# Nanobody recognition of a Pseudonocardia acyl dehydratase

The target was an acyl dehydratase from Pseudonocardia. The binding site lay across its β-strands, bordered by a helical segment and a loop near the C-terminus.

Target sequence: MHRQGPLTERTGEHFEDIPFDALTPGRTFRAELHLTEDLVREYGRLCGTADEPRTTVSPAVYCTFLPTFRALNGRLEQGTVHVEQRLEVRRAVPVGTVLEAETTVRSRQGTRRQVVLETVFTDDAGIVCTSTSTYLWGFARP

Starting binder, a 114-residue nanobody: QVQLVETGGGLVQPGGSLRLSCTASGFTFSKRSMTWYRQAPGKQRELVAVIIGYNGSTNYTDSVRGRFTISRDNTKNMVYLQMNSLKPEDTAVYYCNVVDDDSWGQGTQVTVSS

Predicted complex (target, then binder):
């Protein structure tokens, strides 16, 4: 049974954990992020605004791991902890927008099990948001 | 500049307890995630515990889960590591650290021996 939540698996398919060593500093990946009403509502619910109508997308959605999940066909290694998040939001965009998401591994520190991923979300008018996420990768394995 | 001072280490028998303290300065403490690491002789530094800045949640490496508790006091800029049921394998120098920062204190020695 797959776990429910904002970044839960969408199918019954088994996805491999992305190993720490696959996250080579400087490596880039690309995916599309479709800002569907369902996705926006899901993140709005987490922020306590899920019942309000929306014409533009809440910045909380840019914290998602979904672009890396899609680009690498893999999930966060079990026990990975999301420890810091920074967003630099340039513009609001309407619900329904499709963004290009380019993710770069900014650093990987073996002694800390630390990975920093930076995702630049763009549309045809330019940068919408830069999202920087810091993880402790596979740290808290049961 | 980030400054971290670890205290509270010592010599204890197996099964004993210690509480480590870390005084932090030079950054906005209440917003940052804090960690404890340890380094045993001849080994690389390993991550032991983390406390998340934005929601206070905690996580631990498998070998200490259930025995160690990380906590913080944002009014005093302090991080703690309560260590119970200590084992000889816990013998190490213990360091606190702020996530994504290369500054280290001198650490505090914990020695567990019979």
């Amino acid at each position: 049974m797959h776990r429910q939540g904002p970044l839960t698996e969408r199918t019954g398919e088994h996805f491999e954990d992305i190993p720490f060593d696959a996250l080579t500093p400087g490596r880039t990946f690309r995916a599309e992020l479709h800002l569907t009403e369902d996705l926006v509502r899901e993140y709005g619910r987490l922020c306590g605004t899920a019942d309000e109508p929306r014409t533009t997308v809440s910045p909380a959605v840019y914290c998602t791991f979904l672009p890396t999940f899609r680009a690498l066909n893999g999930r966060l290694e079990q026990g990975t902890v999301h420890v810091e998040q920074r967003l630099e939001v340039r513009r609001a965009v309407p619900v329904g927008t499709v963004l290009e998401a380019e993710t770069t591994v900014r650093s990987r520190q073996g002694t800390r099990r630390q990975v920093v991923l930076e995702t630049v979300f763009t549309d045809d008018a330019g940068i919408v948001c830069t999202s920087t996420s810091t993880y402790l990768w596979g740290f808290a394995r049961p | 500049q980030v400054q971290l001072v670890e205290t509270g280490g010592g010599l204890v028998q197996p099964g004993g307890s210690l509480r480590l303290s870390c005084t932090a300065s030079g950054f906005t403490f209440s917003k940052r995630s804090m960690t404890w690491y340890r380094q045993a002789p001849g080994k690389q530094r390993e991550l032991v515990a983390v406390i998340i800045g934005y929601n206070g949640s905690t996580n631990y490496t498998d070998s200490v889960r259930g025995r160690f508790t990380i906590s913080r006091d944002n009014t005093k800029n302090m991080v703690y590591l309560q260590m119970n049921s200590l084992k000889p394998e816990d013998t190490a120098v213990y360091y606190c650290n702020v996530v994504d920062d290369d500054s280290w204190g001198q650490g505090t020695q914990v020695t567990v021996s019979s």

The target's strands presented hydrophobic V81, V83 and L136 alongside polar H82, E84, Q114 and T134. The helix supplied T111 and R112, and the loop ran from F139 to P142. The binder met this surface with all three complementarity-determining regions (CDRs) and part of its framework. Its residues are numbered sequentially rather than by an antibody scheme.

In each round, a script mutated the best design so far, called the parent. All structures and changes in binding described here were predicted by computation, and none was measured.

## Round 1: S33R/D102E

Binder S33 in CDR1 hydrogen-bonded to the backbone of target V83, and D102 in CDR3 formed a salt bridge with target R112. The binder carrying S33R/D102E underperformed the parent in predicted binding. It could not be placed reliably on the target. Arginine may have been too long for the serine's position, but the mutations were not separated.

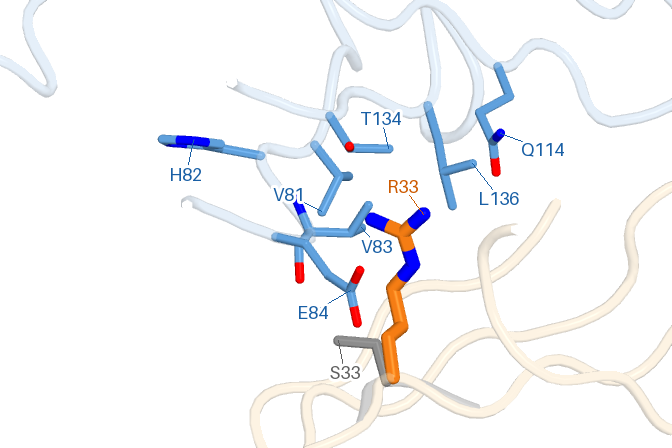
S33R laid onto the parent's pose near target V83 and E84, with the old side chain gray, the new one orange and target residues blue. These views use one predicted model apiece and draw its polar contacts as dashes; some don't hold up in repeat predictions, and the text doesn't count them.

## Round 2: V99Y

Binder V99 in CDR3 rested against target V83 and E84. The V99Y variant was predicted to lose affinity. Its binding geometry was uncertain, so crowding of the target strand by the larger ring was only a plausible explanation.

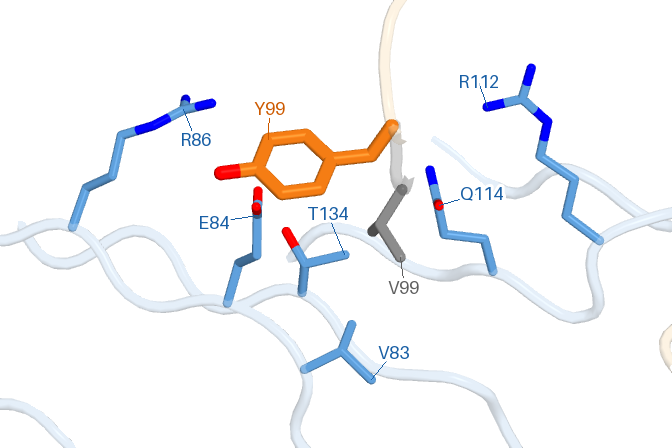
V99Y laid onto the parent's pose near target V83, E84 and T134.

## Round 3: V98W/D100S

In CDR3, V98 grazed target R112, while D100 hydrogen-bonded to target Q114 through both backbone and side chain. With V98W/D100S, computed affinity diminished relative to the parent. No dependable model of the complex emerged. Either the bulk of tryptophan or the shorter reach of serine could have been responsible.

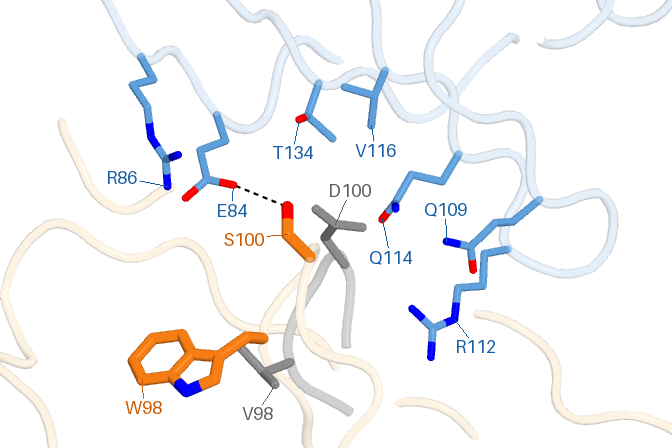
V98W/D100S near target R112, Q114 and T134.

## Round 4: R32W/D101N

Binder R32 in CDR1 formed a salt bridge with target E84, although it also lay near the like-charged target R86. D101 in CDR3 hydrogen-bonded through its backbone to target R112. Against the parent, R32W/D101N ranked lower for predicted binding. Its placement was unresolved, but tryptophan could not have preserved the salt bridge, which may have contributed.

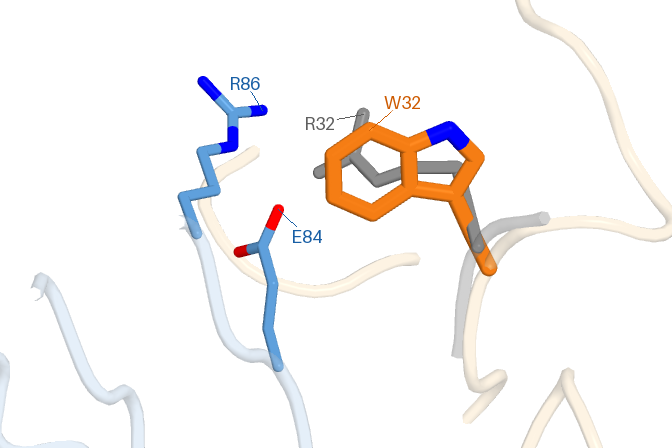
R32W near target E84 and R86.

## Round 5: N59V/V99L

Binder N59 in CDR2 lay against target V81, F139 and A140, and binder V99 against target V83 and E84. N59V/V99L destabilized the modelled complex, and the new contacts could not be established. Leucine, like tyrosine before it, enlarged position 99, which hinted at limited room there without clearing N59V of a role.

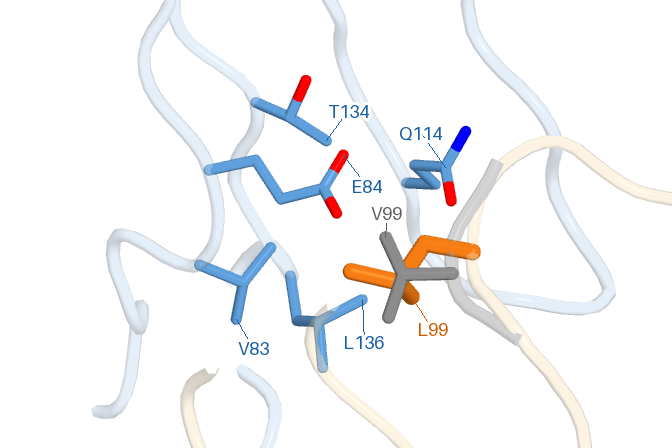
V99L near target V83, E84 and T134.

## Round 6: R32Y

This mutation replaced only the binder arginine paired with target E84. The binder carrying R32Y fell short of the parent in predicted binding. Although no trustworthy pose was obtained, the result suggested that attraction to target E84 outweighed any repulsion from target R86. The starting design remained the parent.

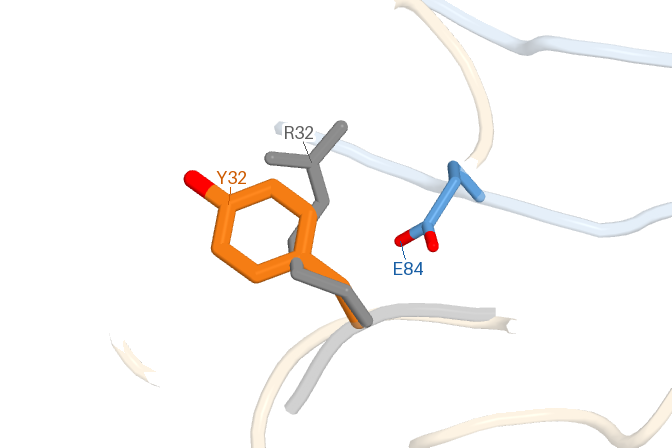
R32Y beside target E84.

## Round 7: D100N/D102S

Both mutations removed a negative charge from CDR3, where D100 hydrogen-bonded to target Q114 and D102 paired with target R112. The D100N/D102S variant was predicted to gain affinity and became the parent.

Binder N100 kept the bonds to target Q114 and added packing and a hydrogen bond with target T134. Binder S102 only brushed target R112, but framework Y37 gained a hydrogen bond to that residue's backbone. An amide can donate hydrogen bonds as well as accept them, and the richer network may have repaid the lost salt bridge. Neither mutation was tested alone.

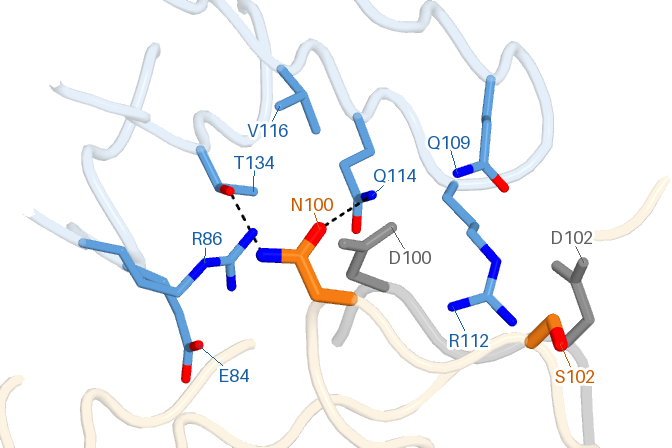
D100N/D102S near target R112, Q114 and T134.

## Round 8: S33D/N55D

Binder S33 bonded to the backbone of target V83, whereas N55 in CDR2 had no consistent partner on the target. With S33D/N55D, predicted affinity fell far below the parent's. The variant had no well-defined placement. A carboxylate at position 33 may have been costly to bury against the target backbone, though N55D could also have mattered.

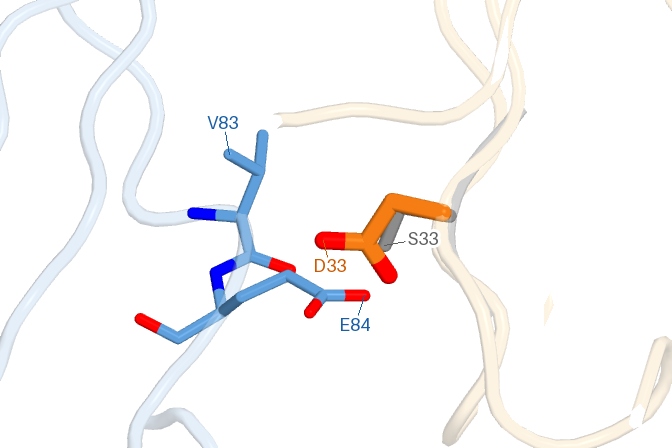
S33D laid onto the parent's pose near target V83 and E84.

## Round 9: S33R/V98Q

The binder serine bonded to target V83 was changed again, now together with binder V98 at the fringe of target R112. Compared with the parent, S33R/V98Q ranked far lower for predicted binding and gave no reliable structure. Every replacement of S33 had now accompanied a loss, suggesting a need for a small, neutral side chain, although each came with a second mutation.

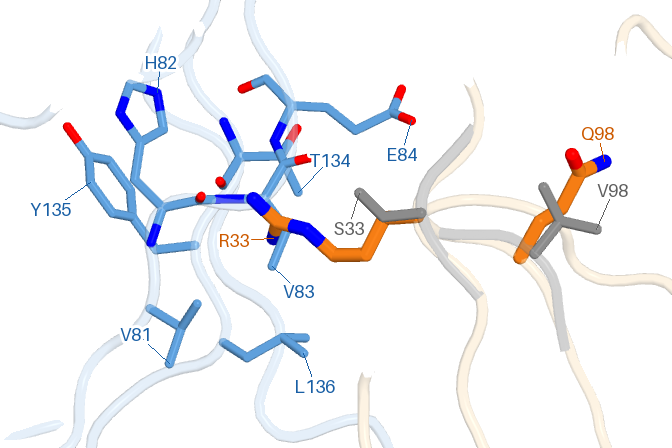
S33R/V98Q laid onto the parent's pose near target V83, E84 and L136.

## Round 10: I52V/N59Y

In CDR2, I52 contacted target V83, and N59 contacted target V81, F139 and A140. I52V/N59Y stabilized the modelled complex, and both mutations were carried forward.

Binder V52 still met target V83, while binder Y59 lay against target V81 and A140 but no longer F139. A smaller aliphatic group and a broad ring may together have fitted this hydrophobic patch better, but the contacts alone did not explain the gain.

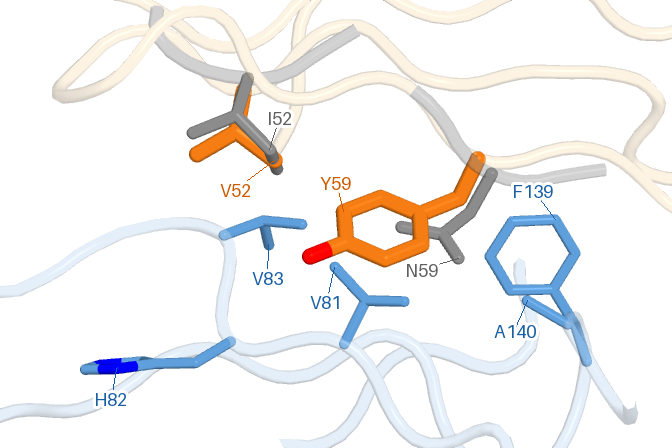
I52V/N59Y near target V81, V83 and A140.

## Round 11: R32Y

Tyrosine was tried again in the updated parent, where binder R32 still paired with target E84. The binder carrying R32Y underperformed that parent in computed binding. Y32 made only glancing contact with target E84, supporting the inference that a neutral ring could not substitute for a positive charge.

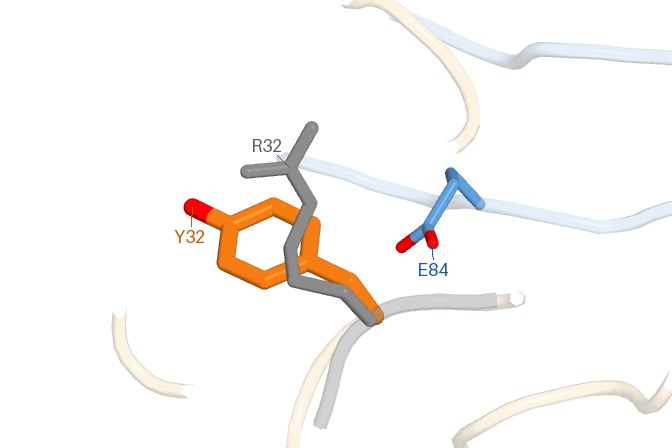
R32Y beside target E84.

## Round 12: S103Q

Binder S103, at the end of CDR3, made marginal contact with target R112. The S103Q variant was expected to keep about the parent's affinity and was not adopted. Glutamine found no lasting target contact, so the side chain at this position probably contributed little.

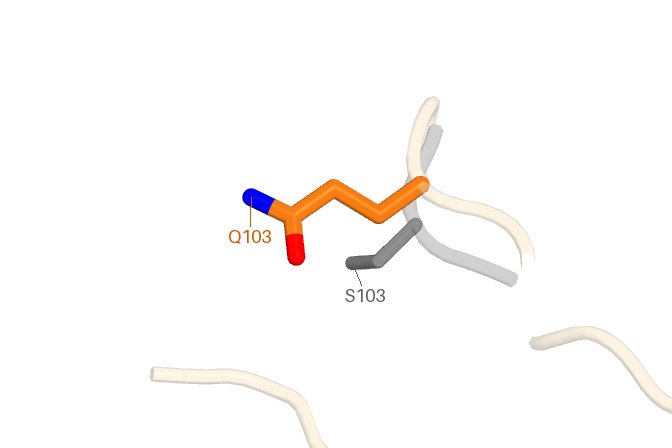
S103Q, with no target residue close enough to be drawn.

## Round 13: R32K

This mutation exchanged one basic binder residue for another at the salt bridge with target E84. With R32K, predicted affinity improved over the parent, and the mutation was kept.

Binder K32 preserved the bridge, which neither tryptophan nor tyrosine could form. The contacts did not reveal why lysine surpassed arginine, though its more compact charged group may have been easier to accommodate.

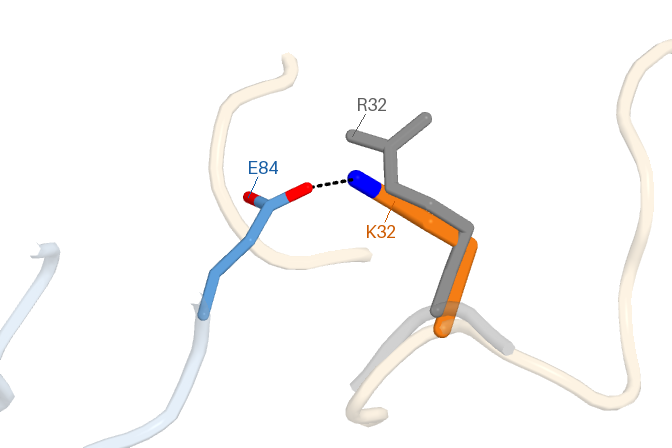
R32K beside target E84.

## Round 14: T35G

Binder T35 in CDR1 touched target L136 only lightly. Set against the parent, T35G ranked far lower for predicted binding.

Glycine made no persistent target contact, and the changes spread. Binder Y37 and N97 lost hydrogen bonds to target R112, and the backbone of binder N100 lost its bond to target Q114, while that of binder V99 gained one to target R112. Threonine had probably braced the surrounding binding surface in a way that flexible glycine could not.

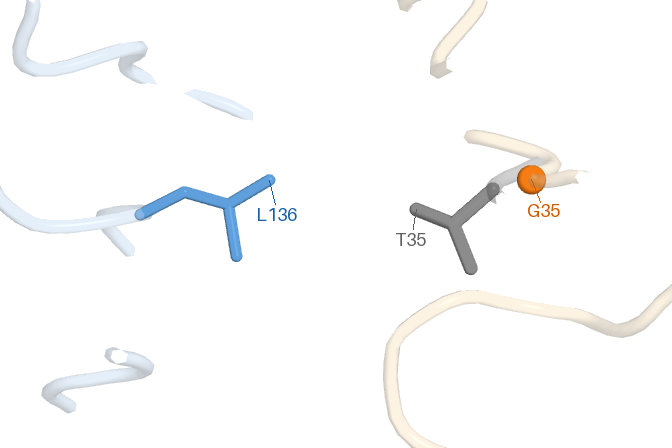
T35G beside target L136.

## Round 15: N97A

Binder N97, at the base of CDR3, hydrogen-bonded to target R112. N97A stabilized the modelled complex, and the variant became the parent.

Alanine scarcely reached target R112, but the backbone of binder S103 gained a hydrogen bond to it. The smaller side chain may have let the arginine settle against the CDR3 main chain. This also suggested that losing the N97 bond had not by itself caused the decline with T35G.

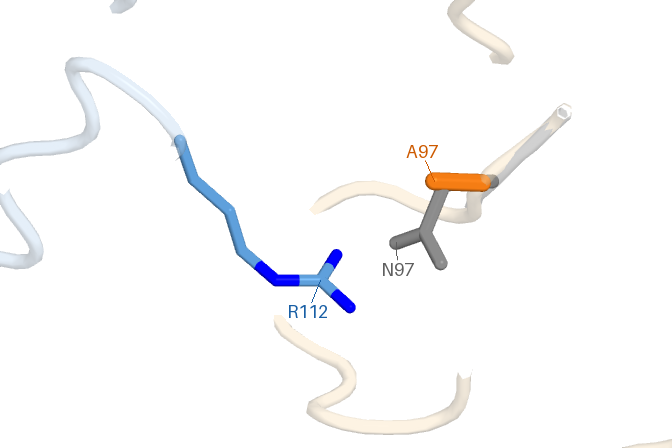
N97A beside target R112.

## Round 16: V50I

Binder V50 in CDR2 sat against target L136 and F139. The binder carrying V50I fell far behind the parent in predicted binding.

Isoleucine contacted target V83 and L136 but not F139. Binder Y59 also lost contact with target A140, and framework R65 lost its hydrogen bond to the backbone of target R141. A single added methylene group had apparently disturbed the fit against the whole target loop.

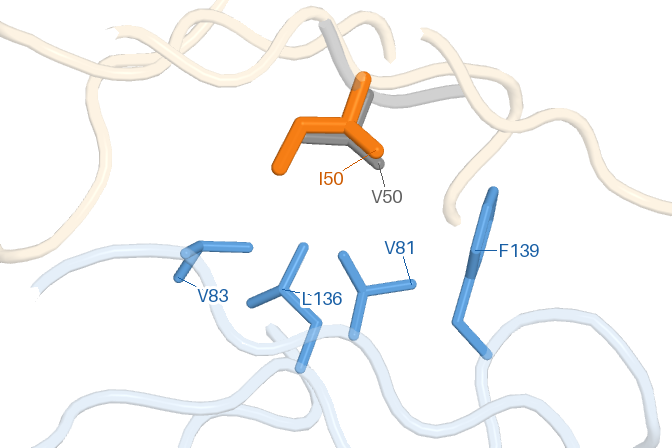
V50I near target V83, L136 and F139.

## Round 17: V50K/Y54S

Binder V50 contacted target L136 and F139, while Y54, also in CDR2, leaned on target H82 and hydrogen-bonded to its backbone and side chain. The V50K/Y54S variant was predicted to suffer a large loss of affinity. Its contacts could not be assigned with confidence. Placing a long, charged side chain in a snug hydrophobic site and removing the tyrosine were both plausible causes.

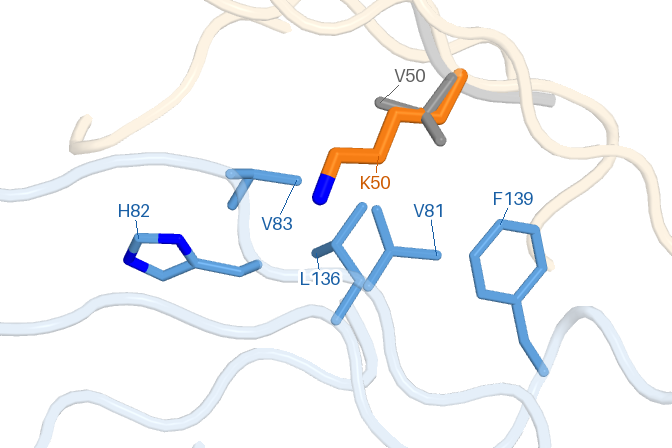
V50K laid onto the parent's pose near target V83, L136 and F139.

## The final design and what the target favored

The best design came from round 15 and carried R32K/I52V/N59Y/N97A/D100N/D102S. It ranked far above the starting design in predicted binding, and its interface was modelled with confidence.

Final sequence: QVQLVETGGGLVQPGGSLRLSCTASGFTFSKKSMTWYRQAPGKQRELVAVIVGYNGSTYYTDSVRGRFTISRDNTKNMVYLQMNSLKPEDTAVYYCAVVNDSSWGQGTQVTVSS

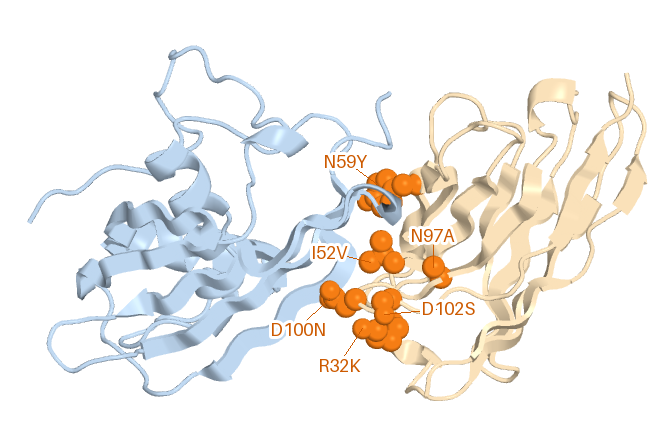
The final complex, with the target pale blue, the binder pale orange and side chains that differ from the start as orange spheres.

At the hydrophobic center, the predictions favored modestly sized aliphatic side chains. Binder L47 and V50 covered target L136 and F139, while binder V52 and V99 met target V83. Aromatic rings suited the flanks, with binder Y54 on target H82 and binder Y59 on target V81 and A140. Framework R65 held the backbone of the target loop.

Along the strands, the predictions favored a positive charge at binder position 32, preferably lysine, opposite target E84. They were also consistent with a small serine at 33 for the backbone of target V83 and a neutral amide at 100 for target E84, Q114 and T134, although those preferences rested on paired mutations. Target R112 needed no salt bridge. It was held by framework Y37 and W104 and the backbone of binder residues 101 to 103, with small side chains at 97 and 102.

The changes to avoid, according to the predictions, were aromatic residues at binder position 32, added bulk at 50 or 99, probably charge at 33, and glycine at 35, where a residue with little direct contact appeared to support much of the interface.